The target was the iron-only hydrogenase system regulator from Clostridium.

Target sequence: MQTTIMAISIDSRNIHAPEVQTILTKYGCIIKTRLGLHEVQTETCSQVGLILLHICSDSSEIESLEKELTEVKGVNVKHMIL

Starting minibinder sequence: SEEFLERVLIILIAIVLAFMLANGINSKEVEEFFKRELKKLMKKVEKIVEKRGGDYLLDEDWKEIMKELNKIIEEGKRKAN

Predicted structure:
């Protein structure tokens, strides 16, 4: 079974988080599952520090998604195909 | 169920990926080490989940799985240095 997981790290001060969401929506057809982890601030609970994706597509779409995400400032991306 | 197993496996892979991101690990040697060791652990986890009927793990199962994962992480950390 081939499993592709992508981890996306977003700086908690990053004002570009909406750009990440836009990119993930664009690639929604290849993302089987997404999970967001965030720290709850005193009066807010919508900051996301780590996003995990289970991807169900071939390597060309994975590379395209990763390239777009990496171009967003303050975002780090790594994936593993197992 | 296969959905439960998939979720457990995703958690294990995600922990290793998060570790590599946090430590700036980009060595192909270390990445291949993690991939190889994760494949071994994933097969072990499949057997444990199957033994439980496919839908849960006991606390002791989780402890053993996390112990094995920590050994993998510590060895990978040593190789990265």
């Amino acid at each position: 079974m081939q499993t592709t997981i992508m981890a996306i790290s977003i700086d908690s001060r990053n004002i570009h988080a909406p750009e990440v969401q836009t990119i993930l929506t664009k690639y929604g057809c290849i993302i089987k599952t997404r999970l967001g982890l965030h720290e709850v601030q005193t009066e807010t609970c919508s900051q996301v520090g780590l996003i995990l994706l289970h991807i169900c597509s071939d390597s060309s779409e994975i590379e395209s998604l990763e390239k777009e995400l990496t171009e967003v400032k303050g975002v780090n991306v790594k994936h593993m195909i197992l | 169920s296969e959905e439960f197993l998939e979720r457990v496996l995703i958690i294990l892979i995600a922990i290793v990926l998060a570790f590599m991101l946090a430590n700036g690990i980009n060595s192909k040697e270390v990445e291949e080490f993690f991939k190889r060791e994760l494949k071994k652990l994933m097969k072990k986890v499949e057997k444990i989940v199957e033994k439980r009927g496919g839908d849960y793990l006991l606390d002791e199962d989780w402890k053993e799985i996390m112990k094995e994962l920590n050994k993998i992480i510590e060895e990978g950390k040593r190789k990265a240095n």

All the structures here, and every verdict on whether a change strengthened, weakened or maintained binding, came from computation rather than measurement.

We began with L21Q, and predicted binding was weaker than for the starting design, our reference. L21, on the binder's first helix, had rested against A7, N76, V77 and K78 on the target's strands. With glutamine there, the binder could not be placed reliably. A polar amide was probably a poor substitute for leucine against that surface.

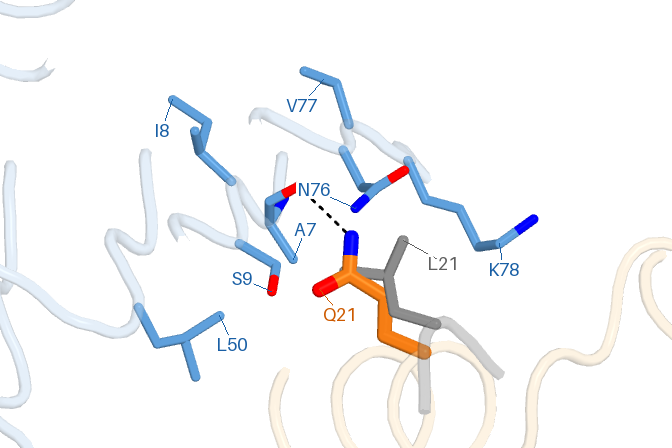
L21Q beside target residues A7, N76, V77 and K78, with the old side chain in gray, the new one in orange and the target's residues in blue. These views use one predicted model apiece and draw its polar contacts as dashes; a bond that most other predictions lack is treated as absent in the text.

L21T also ranked lower than the reference. Leucine's contacts with A7 and the stretch from N76 to K78 gave way to an uncertain binding mode. Threonine is shorter than glutamine but also polar, so together the two variants suggested that this position needed a nonpolar side chain with some reach.

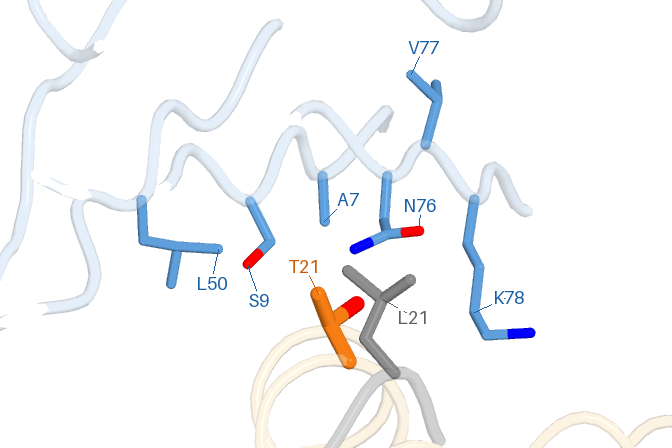
L21T with target residues A7, S9, N76, V77 and K78.

One turn back along the helix, L17A was predicted to impair binding. Binder L17 had sat in the middle of the interface, touching I5 and A7 on one target strand and K78, H79 and M80 on another. The alanine variant had no dependable docked structure, plausibly because a lone methyl group could not span those strands.

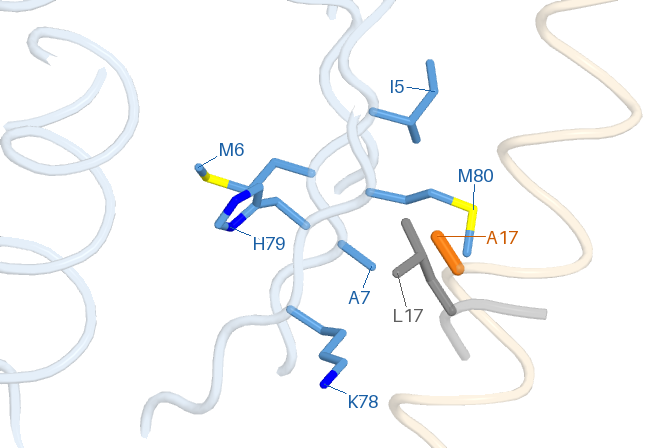
L17A among target residues I5, A7, K78, H79 and M80.

On the binder's second helix, K35M underperformed in silico. The lysine had only grazed the target's M80 and L82, and methionine might seem a natural partner for those greasy residues. Yet the modelled complex became uncertain, something the lysine's light contacts did not explain.

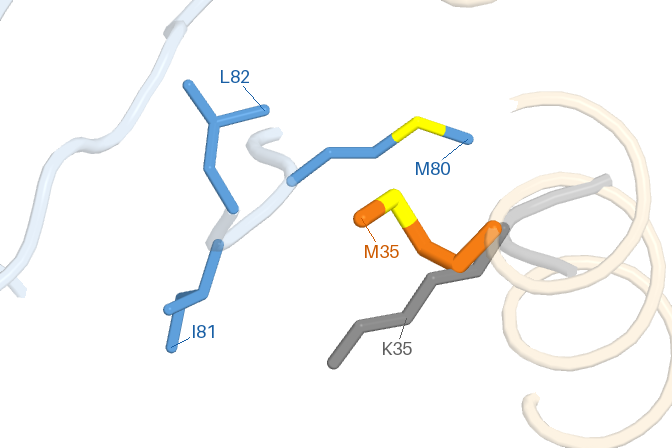
K35M near target residues M80, I81 and L82.

With L9Y, on the first helix, predicted binding was weaker. L9 had made no lasting contact with the target in the reference, and the tyrosine variant settled into no trustworthy arrangement. The shape of the side chain may have mattered here, but the contacts offered no clear cause.

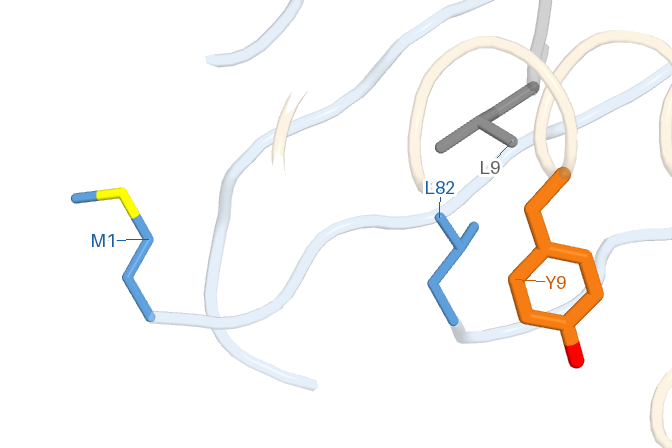
L9Y with target residues M1 and L82.

L17N ranked below the reference. Where leucine had lain across the target's I5, A7 and K78 through M80, asparagine left the binder's position in doubt. Asparagine is branched much like leucine, but it is polar and less suited to a helix. As with alanine, the likely cost was lost hydrophobic packing.

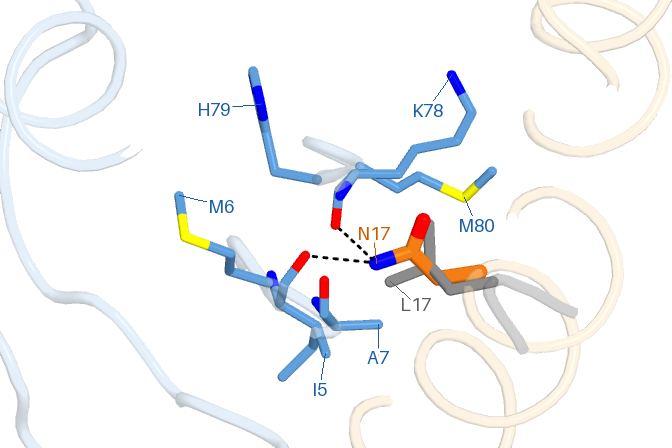
L17N among target residues I5, A7, K78, H79 and M80.

K35L was predicted to impair binding. The lysine's glancing contact with the target's M80 and L82 again gave way to an unreliable model. Two hydrophobic replacements had now fared worse, hinting that lysine's charged tip contributed something, whether to the interface or to the binder itself.

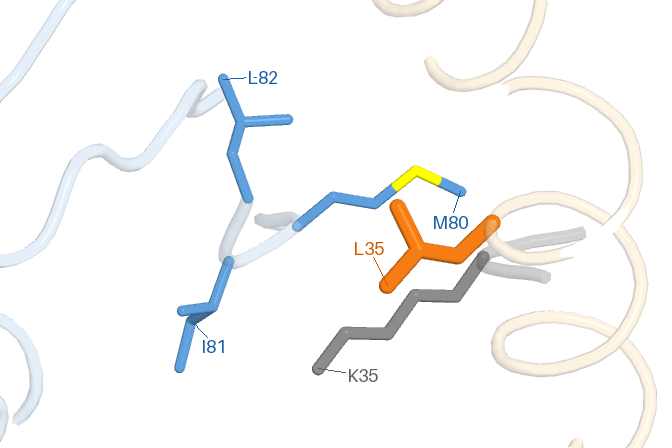
K35L near target residues M80, I81 and L82.

E31L, also on the second helix, outperformed the reference in silico. The glutamate had formed a salt bridge with the target's K78, whereas leucine merely brushed H79 and M80. Elsewhere, binder L9 began to touch target T3, and the backbone of binder I25 lost its hydrogen bond to K78.

So this variant gave up polar contacts and still came out ahead. An exposed salt bridge can be worth little, since water already satisfies both charges, and a nonpolar neighbour may have suited M80 better. We carried E31L forward in the new reference.

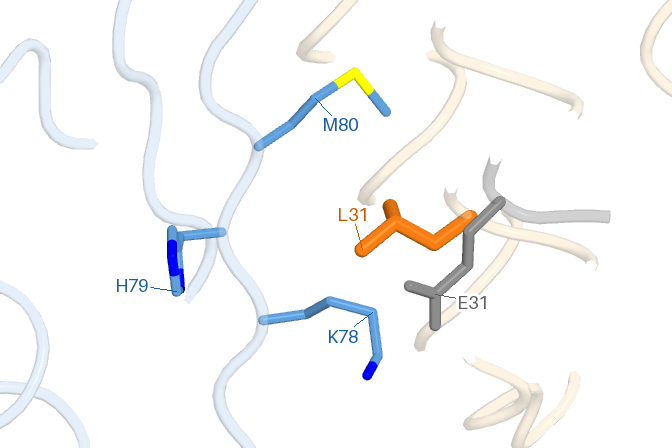
E31L with target residues K78, H79 and M80.

On that background, L9I ranked far lower. Binder L9 now lay against the target's T3 and L82, and with isoleucine no convincing complex emerged. The two side chains are isomers, but isoleucine branches next to the backbone, which alters its reach and its fit in a helix. Taken with tyrosine, this pointed to a preference for leucine's particular shape.

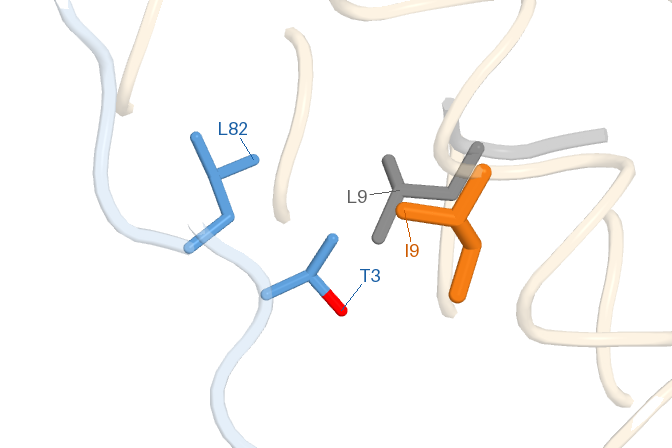
L9I with target residues T3 and L82.

For K39R, on the second helix, predicted binding was stronger. Arginine leaned on the target's L82, just as lysine had, and the hydrogen bond from the binder's I25 backbone to target K78 returned. Arginine keeps the positive charge and has a broader, flatter tip, which perhaps seated the binder better, though the local contacts did not show how. K39R joined E31L in the reference.

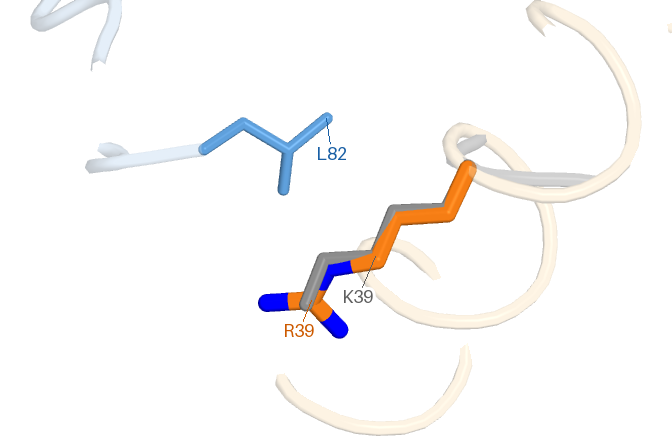
K39R beside target residue L82.

Next door, L38A was predicted to impair binding severely. Binder L38 had nestled against the target's M80 and L82, and with alanine the binder had no well-defined place on the target. Trimming the leucine probably removed much of the second helix's grip on this hydrophobic patch.

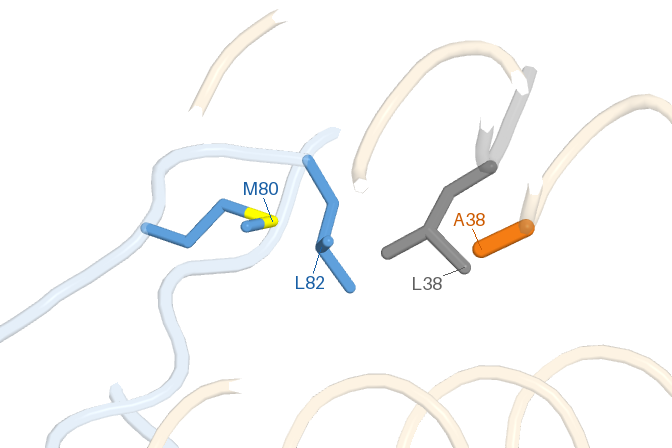
L38A with target residues M80 and L82.

E6N, near the start of the first helix, underperformed by a wide margin in silico. The glutamate had lain against the target's M1 and T3 and made a hydrogen bond to T3. Asparagine kept the M1 contact and the hydrogen bond, but lost the packing against T3. A hydrogen bond alone was apparently not enough, and glutamate's length, charge or greater liking for a helix may have counted too.

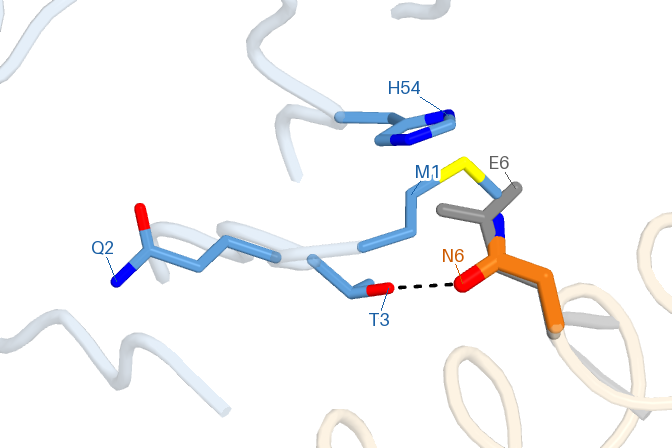
E6N with target residues M1, Q2, T3 and H54.

With L38V, predicted binding was much weaker. Leucine's hold on the target's M80 and L82 was replaced by a docking too uncertain to interpret. Valine is nonpolar, but like alanine it is shorter than leucine, so the pair of results suggested that a side chain here had to reach the patch as well as match its chemistry.

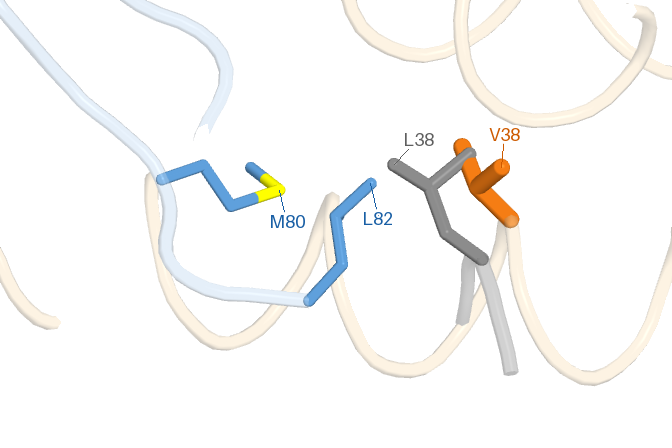
L38V with target residues M80 and L82.

E6V ranked far below the reference. Glutamate had both packed on the target's N-terminal residues and hydrogen-bonded to T3, while the valine variant yielded no credible placement. Valine's side chain cannot make that bond, and it shares with asparagine a shorter length and a lack of charge. Both outcomes were consistent with a need for a long, acidic side chain.

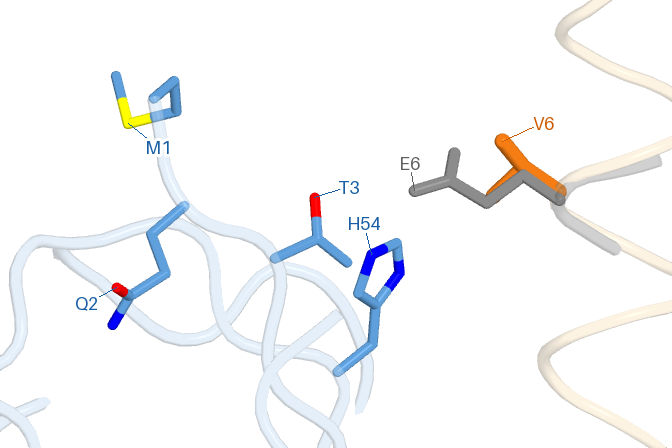
E6V with target residues M1, Q2, T3 and H54.

L31M was predicted to improve binding. Leucine had only skimmed the target's H79 and M80, whereas methionine packed properly against M80. Its longer, unbranched and flexible side chain probably closed a gap that leucine had left. M31 replaced L31 in the reference, and R39 stayed.

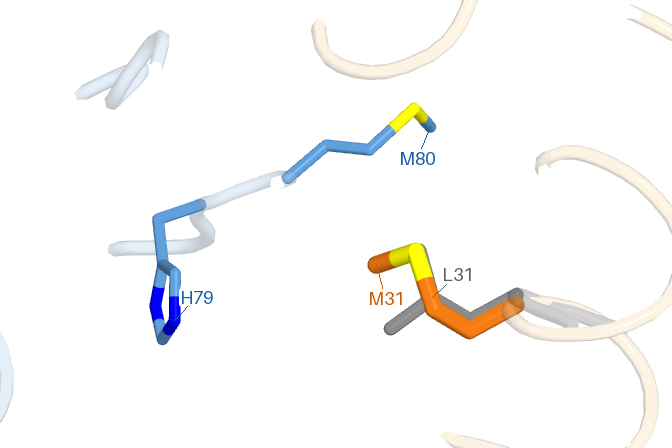
L31M with target residues H79 and M80.

L17V underperformed that reference in silico. Valine kept leucine's contacts with the target's A7, K78, H79 and M80, but no longer reached I5 or M6. Elsewhere, binder L21 picked up target I8, while binder E6 stopped packing on T3, as though the helix had shifted. Alanine, asparagine and valine all seemed to supply less hydrophobic bulk than this site needed, and L17 was retained.

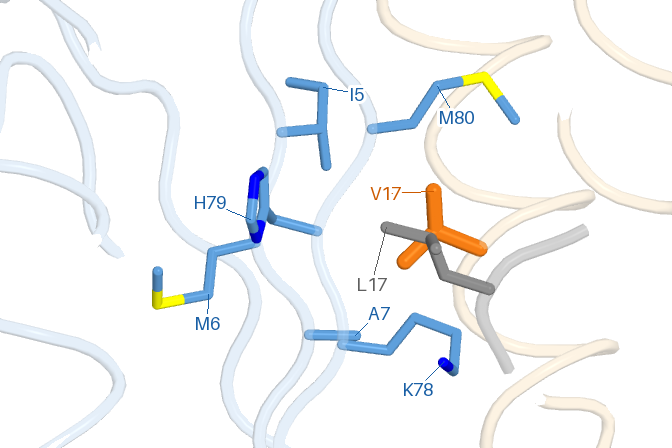
L17V among target residues I5, M6, A7, K78, H79 and M80.

The best design overall therefore differed from the start by E31M, reached by way of leucine, and K39R. It ranked far higher than the starting design in silico, and its interface was modelled with confidence.

Final sequence: SEEFLERVLIILIAIVLAFMLANGINSKEVMEFFKRELRKLMKKVEKIVEKRGGDYLLDEDWKEIMKELNKIIEEGKRKAN

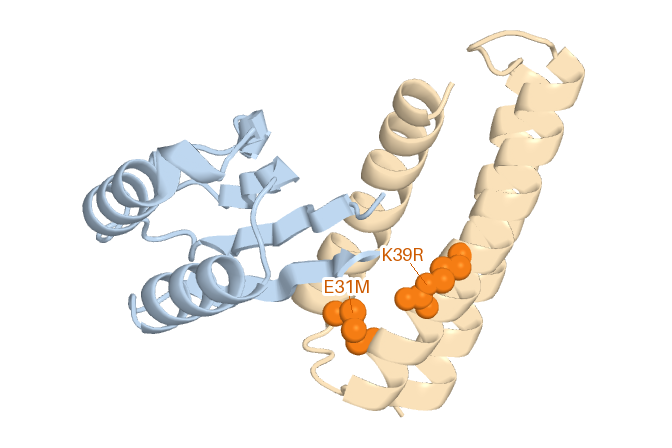
The whole final complex, with the target in pale blue, the binder in pale orange and the side chains that differ from the start as orange spheres.

What did this target want from a binder? The predictions favored nonpolar side chains long enough to cover its strands. On the binder's first helix, that meant leucine at 17, across target I5, A7 and K78 through M80, leucine at 21, beside A7 and N76 through K78, and leucine at 9, against T3 and L82. Binder I10, I13, A14, V16 and M20 completed that face, though none was varied.

On the second helix, the predictions favored covering the target's M80 and L82 with methionine at 31, leucine at 38 and arginine at 39. Lysine was preferred at 35, where in the final model it packed on both residues and hydrogen-bonded to the backbone of target I81. At the edges, the favored design kept glutamate at 6 for target M1 and T3, along with hydrogen bonds from the binder's I25 backbone and N26 to target K78. A salt bridge from position 31 to K78 appeared dispensable.

The predictions argued against shortening the leucines at 17, 21 and 38, putting polar groups at 17 or 21, or swapping L9 for tyrosine or isoleucine. They also discouraged shorter, neutral residues at 6 and hydrophobic ones at 35. Added hydrophobicity was favored only at 31, and most of all when the side chain could reach the target's M80.